Stepwise changes to a minibinder for an Rrf2 family regulator

The target is an Rrf2 family transcriptional regulator from Oscillospiraceae.

Target sequence: MKISTKGRYGLRAMLELVRANGKLVSLSAIAQQESLSLNYLESIFSQMKHARLVCSATGAQGGYRLAQPADQISAFDVLSSLEGDLSVTEEGPNMPPIRQYLTKNVWDVIDQKVEVILKSTSLKDLLDAQQKKQD

Starting binder: MEETEEERAVRELKEELEQLLDDIFPDDFDDDDLAIFAPIKEKISDFIDYMKKEYKKIIKPFFEEEKKKKKQ

The predicted pose of the binder on its target:
């Protein structure tokens, strides 16, 4: 498993919405700040909207805001909406017995712990940590 | 040198666990990424360190059970 570019920029974009504190933020403003193509951000925000993490506003000056309070959206919610499978485990039908044993007793255990860590870390927690480092 | 299957499994697991954090958080994370992910990375690192202390206990039962199967 690794945190993909899409996952990273999804979280960075969501933190811009947390900073906006309920105000609409245009995708073009985020694209300029993160040095991303507008099409890439459109794909990211489409996925997060389908996961009900953001709301869009219509019109020429439309934009996005969080669909829920920042302390109710986890890093897991964002990453799972953008990544397919967050597992560190690779499964295969032809793994040797020792690899099957380690999958159950090591890699699945790590997967479960990583999931708990991600689910217990809100966007507010991430913003607070980022701002503390700057201070 | 004849590394046993158990010794190889321990070495490979140790190497995989040592690499895991860099696999999750690749080298192309910039300073902004590192600031955002720091609280998550720290907790994952702490758990990986815990697993490193436990890996001999995890592997030993597998090979003890394999020895019993071969003798039966």

All structures and outcomes are computed rather than measured, each effect coming from a comparison of how predicted interfaces score.

1. Q: What follows from changing the binder's Glu2 to Pro and Ile48 to Val? A: The score is essentially unchanged. Neither position holds a steady target contact before or after. The starting binder remains the parent, meaning the best design so far, which only a superior design replaces.

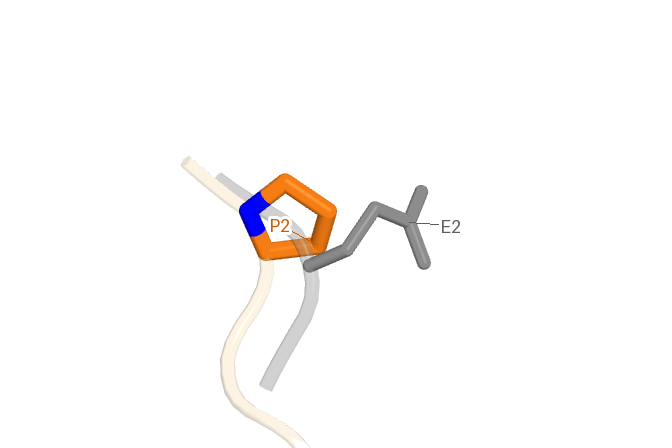
Glu2 to Pro, with the old side chain gray and the new orange; target residues, blue in other close-ups, are too distant to appear. Dashes in these pictures mark polar contacts in a single prediction; only those that persist from model to model count as bonds in the text.

2. Q: How does the binder fare with Asp23 to Tyr, Ile24 to Tyr, Lys43 to Phe and Phe62 to Trp? A: It scores below the parent. Both tyrosines add packing and hydrogen bonds, but the binder shifts, and its Asp28 and Asp30 lose salt bridges to target Arg8 and Arg12. The added bulk may disturb the overall fit.

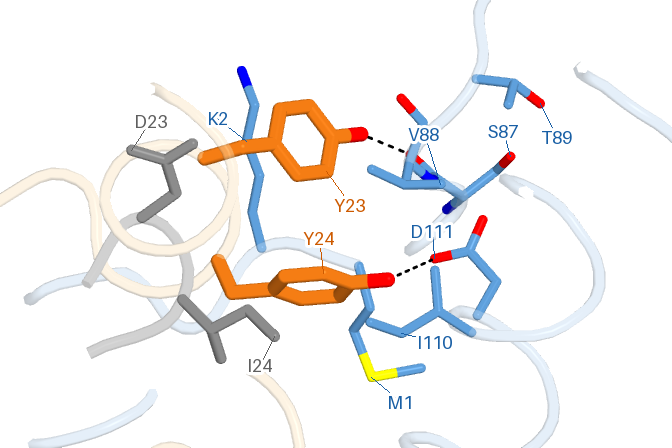
Ile24 to Tyr and Asp23 to Tyr, with target Met1, Lys2, Val88 and Asp111.

3. Q: What about Ile24 to Leu, Pro26 to Tyr, Phe29 to Glu and Asp32 to Gln? A: This is a predicted loss. Gln32 hydrogen-bonds to target Arg12, but packing against the target's first three residues largely disappears, along with the backbone hydrogen bond to its Ile3. One new polar contact probably cannot replace that anchorage.

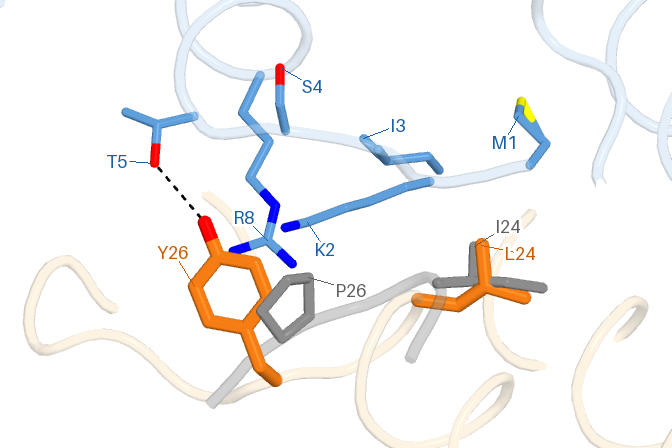
Ile24 to Leu and Pro26 to Tyr, with target Met1, Lys2 and Ile3.

4. Q: What comes of Asp30 to Trp, Met51 to Glu, Ile58 to Gln and Phe62 to Ile? A: The predicted loss is large. The binder cannot be placed reliably, so its new contacts are unknown. Met51 and Ile58 both rest on target Val106 in the parent, and polar replacements plausibly suit that nonpolar surface poorly.

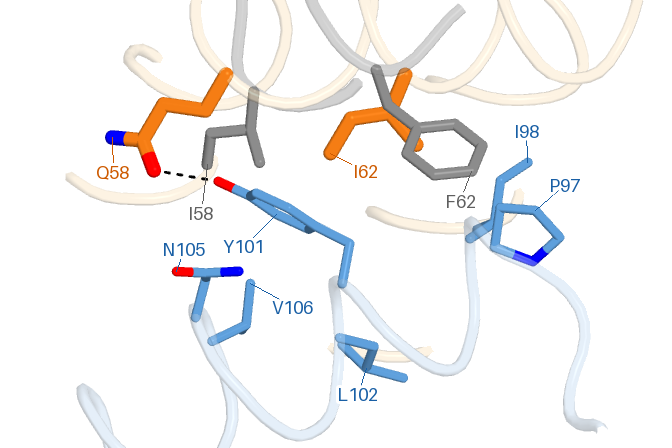
Phe62 to Ile and Ile58 to Gln, with target Ile98, Tyr101 and Val106.

5. Q: Where do Pro26 to Lys, Phe29 to Gln, Phe47 to Trp and Ile59 to Trp lead? A: The design scores far below the parent. Its placement is too uncertain to read contacts. The replaced phenylalanines cover separate target patches, around Ile3 and Ile110, so two anchors may be disturbed at once.

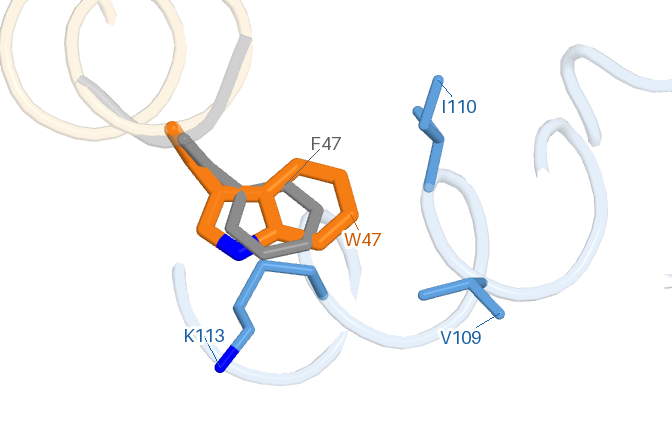
Phe47 to Trp, with target Val109, Ile110 and Lys113.

6. Q: What is the effect of Val10 to Gln, Asp32 to Glu, Ala35 to Glu and Ile59 to Val? A: It is a predicted gain, and all four changes enter the parent. Asp32 only grazes target Arg12, whereas the longer Glu32 packs against it and forms a salt bridge, despite the target's nearby Glu34. This is the likeliest cause, though not isolated: Gln10 has no steady contact, Val59 remains marginal, and Glu35 gives up alanine's packing on target Lys133.

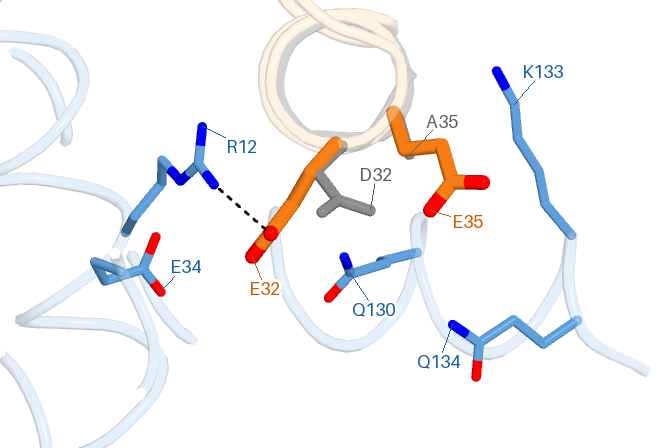
Asp32 to Glu and Ala35 to Glu, with target Arg12, Glu34 and Lys133.

7. Q: How do Pro26 to Met, Phe29 to Met, Phe47 to Lys and Phe62 to Ile compare with this parent? A: The result is far inferior by the score. Met29 loses target Ile3, Lys47 loses target Val109 and Ile110, and binder Ile58 loses its backbone hydrogen bond to target Tyr101. Charged lysine is probably a poor substitute for a ring on nonpolar surface.

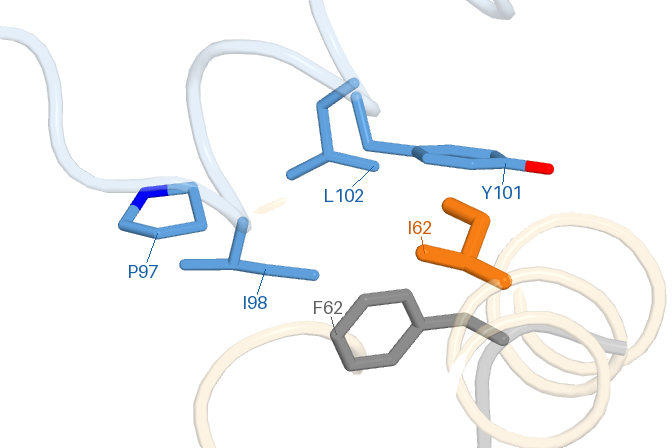
Phe62 to Ile, with target Pro97, Ile98, Tyr101 and Leu102.

8. Q: What happens with Phe25 to Met and Asp33 to Glu? A: The pair brings a predicted loss. Met25 still meets target Ile3, and Glu33 still bridges target Arg8 and Arg12. However, binder Ile24, Pro26 and Phe29 lose packing on target Lys2 or Ile3, suggesting that even conservative changes can unsettle the loop.

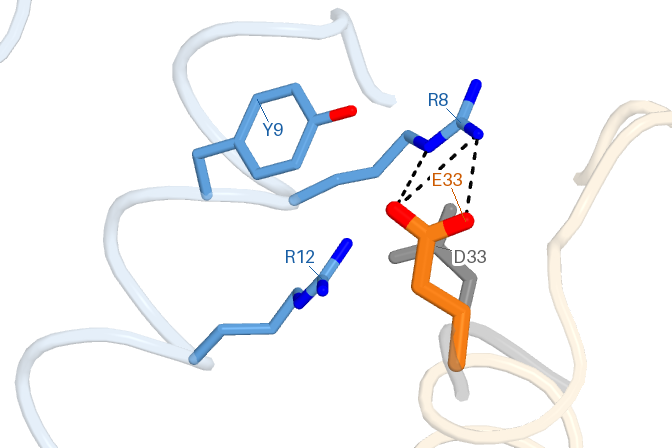
Asp33 to Glu, with target Arg8, Tyr9 and Arg12.

9. Q: What results from Asp23 to Tyr, Glu32 to Asn, Phe37 to Asp and Pro39 to Leu? A: This step scores far below the parent. Asp37 gains a salt bridge to target Arg8 but gives up the ring's packing on target Ile3 and Leu11. Binder positions 28 and 32 also lose their salt bridges, so the new charge pair likely repays little.

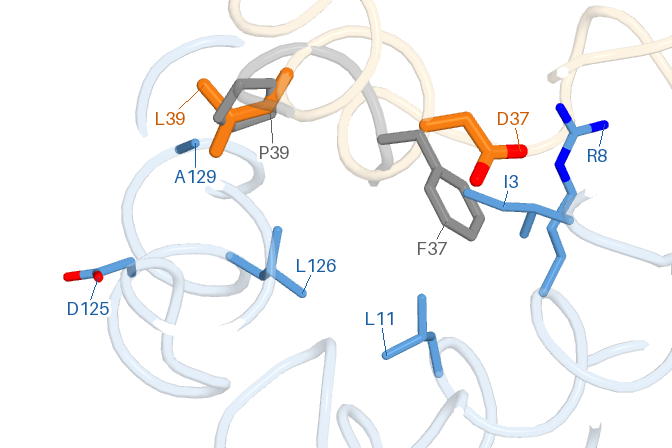
Pro39 to Leu and Phe37 to Asp, with target Ile3, Arg8, Leu11 and Leu126.

10. Q: And Phe29 to Tyr, Glu32 to Arg, Asp33 to Arg and Glu35 to His? A: The design is inferior by the score. Salt bridges from binder positions 30, 32 and 33 vanish, and Arg33 sits near target Arg12, where repulsion is expected. Tyr29 also lacks phenylalanine's contacts, so charge may be only part of the cause.

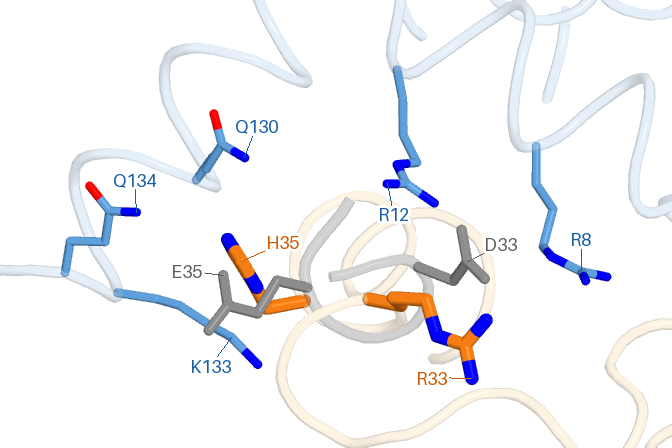
Asp33 to Arg and Glu35 to His, with target Arg8, Arg12 and Gln130.

11. Q: What do Asp28 to Tyr, Phe29 to Tyr, Phe47 to Trp and Met51 to Gln produce? A: They produce a large predicted loss. Tyr28 cannot keep the salt bridge to target Arg8, Tyr29 leaves target Ile3, and polar Gln51 only brushes target Val106. Trp47 keeps the same partners, so the visible damage lies elsewhere.

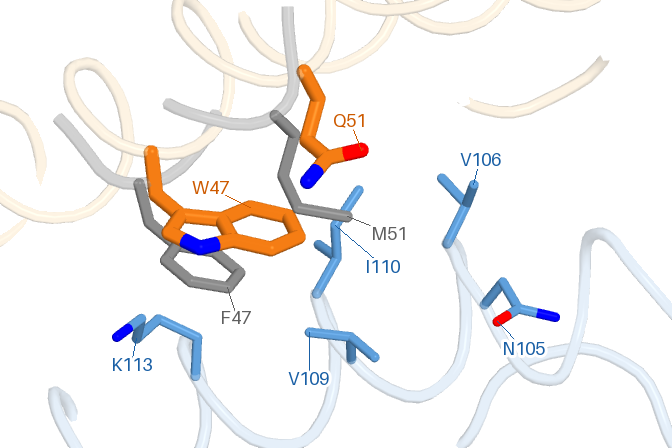
Phe47 to Trp and Met51 to Gln, with target Val106, Val109, Ile110 and Lys113.

12. Q: How does a step with Leu13 to Tyr, Asp23 to Glu, Phe29 to Thr and Ile36 to Val turn out? A: It is far inferior by the score. Thr29 loses target Ile3 and Val36 loses target Arg12, probably because smaller side chains reach less far. Tyr13 meanwhile trades target Trp107 for Leu102.

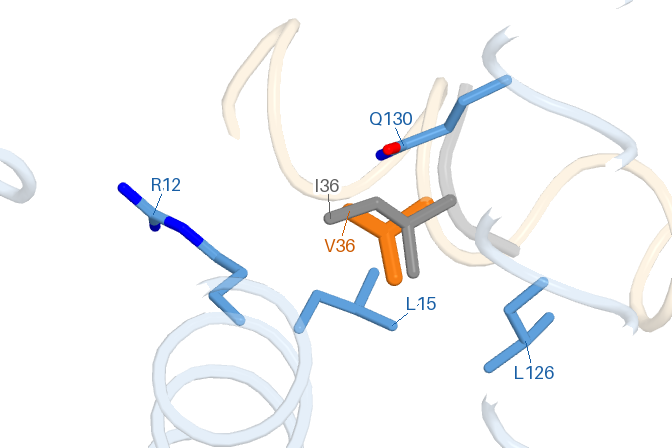
Ile36 to Val, with target Arg12, Leu15, Leu126 and Gln130.

13. Q: What of Asp23 to Tyr, Ile24 to Val, Phe29 to Gln and Phe62 to Trp? A: A predicted loss follows. Val24 and Trp62 preserve their predecessors' contacts, and Tyr23 adds packing on target Met1 and Lys2. Yet binder Gln29 and Phe37 both come away from target Ile3, which may outweigh that addition.

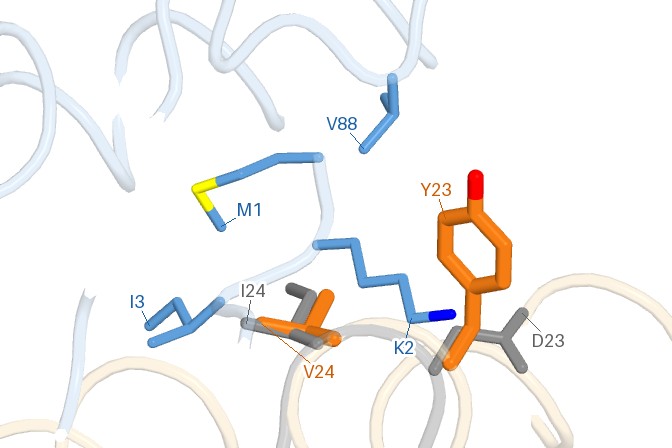
Ile24 to Val and Asp23 to Tyr, with target Met1, Lys2, Ile3 and Val88.

14. Q: What happens on changing Pro61 to Ala and Glu65 to Lys? A: The design scores about level with the parent, which is retained. Position 61 only skims target Tyr101 either way, and position 65 has no steady partner. Elsewhere, packing lost on target Ile98 may be offset by packing gained on target Tyr101 and Leu102.

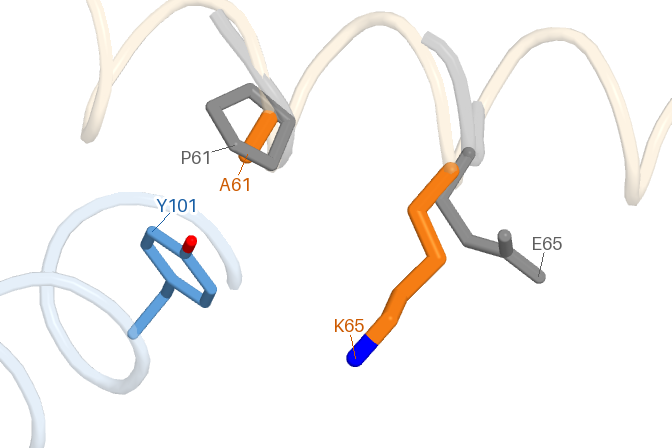
Pro61 to Ala and Glu65 to Lys, with target Tyr101.

15. Q: Where do Asp30 to Ser and Tyr55 to Arg lead? A: The design scores above the parent and replaces it. Ser30 gives up a salt bridge to target Arg12, and binder Asp33 loses one to target Arg8, while binder Asp28 gains a backbone hydrogen bond to that Arg8. Position 55 has no steady contact in either form. A less acidic loop might settle better, but the contacts do not clearly explain the gain.

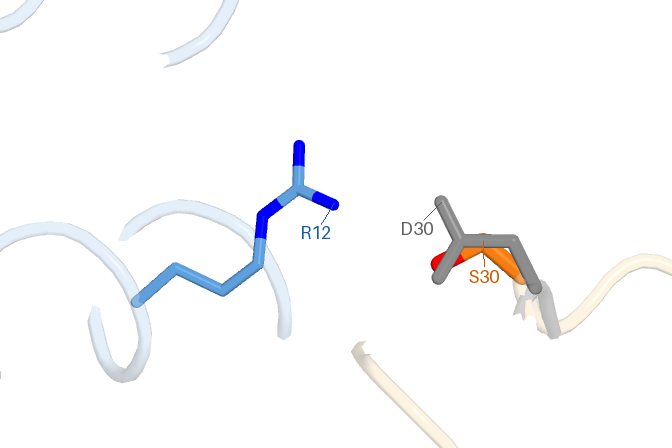
Asp30 to Ser, with target Arg12.

16. Q: What comes of Phe29 to Met, Lys41 to Ile, Phe47 to Tyr and Arg55 to Gln? A: The result scores below the parent. Tyr47 keeps the ring's partners, and positions 41 and 55 stay off the interface. Met29 loses target Ile3 and binder Glu32 loses packing on target Arg12, perhaps outweighing the restored bridge from binder Asp33 to target Arg8.

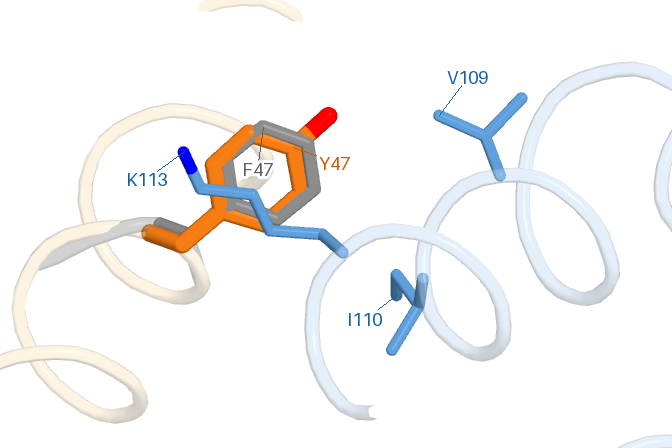
Phe47 to Tyr, with target Val109, Ile110 and Lys113.

17. Q: How do Leu17 to Val and Pro61 to Trp fare? A: They give a predicted loss. Val17 still meets target Trp107, and Trp61 now lies against target Tyr101. However, binder Ile58 loses its backbone hydrogen bond to that tyrosine, possibly through crowding by the larger ring, and binder Glu32 loses packing on target Arg12.

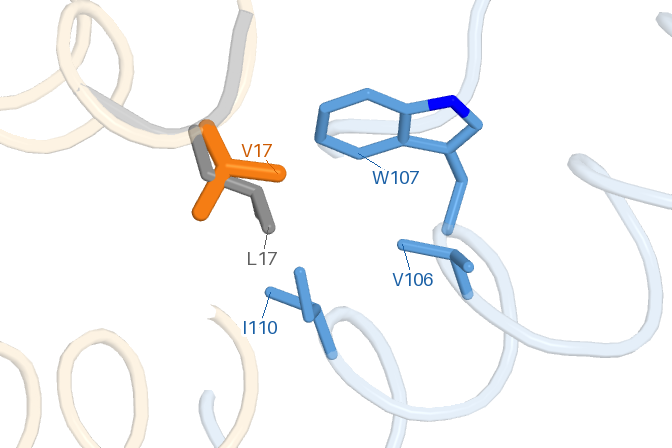
Leu17 to Val, with target Val106, Trp107 and Ile110.

The best design overall comes from step 15 and scores far above the start, with a confidently predicted interface. It carries Val10 to Gln, Asp30 to Ser, Asp32 to Glu, Ala35 to Glu, Tyr55 to Arg and Ile59 to Val.

Final binder: MEETEEERAQRELKEELEQLLDDIFPDDFSDEDLEIFAPIKEKISDFIDYMKKERKKIVKPFFEEEKKKKKQ

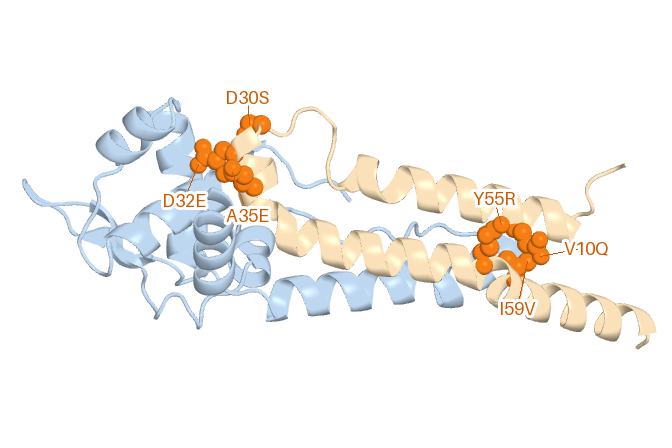
The final complex, with the target pale blue, the binder pale orange and side chains that differ from the start as orange spheres.

The predictions favor a binder that covers target Ile3 with nonpolar side chains: Ile24, which also pairs with its backbone, plus Phe25, Phe29 and Phe37. Every step replacing Phe29 scores lower, though none changes it alone. Beside this cluster, target Arg8 and Arg12 suit acidic residues at binder positions 28, 32 and 33, while position 30 need not be acidic.

Along the helices, the favored design stays largely hydrophobic. Binder Leu13 and Leu17 lie on target Trp107, binder Phe47, Met51 and Ile58 cover the patch around target Val106 and Ile110, and binder Phe62 meets target Pro97, Ile98 and Tyr101. Binder Glu16 adds a salt bridge to target Arg99. Although grouped changes leave individual causes uncertain, the predictions argue against polar or smaller replacements at the hydrophobic anchors, positive charge facing the target's arginines, and bulky additions that cost existing contacts.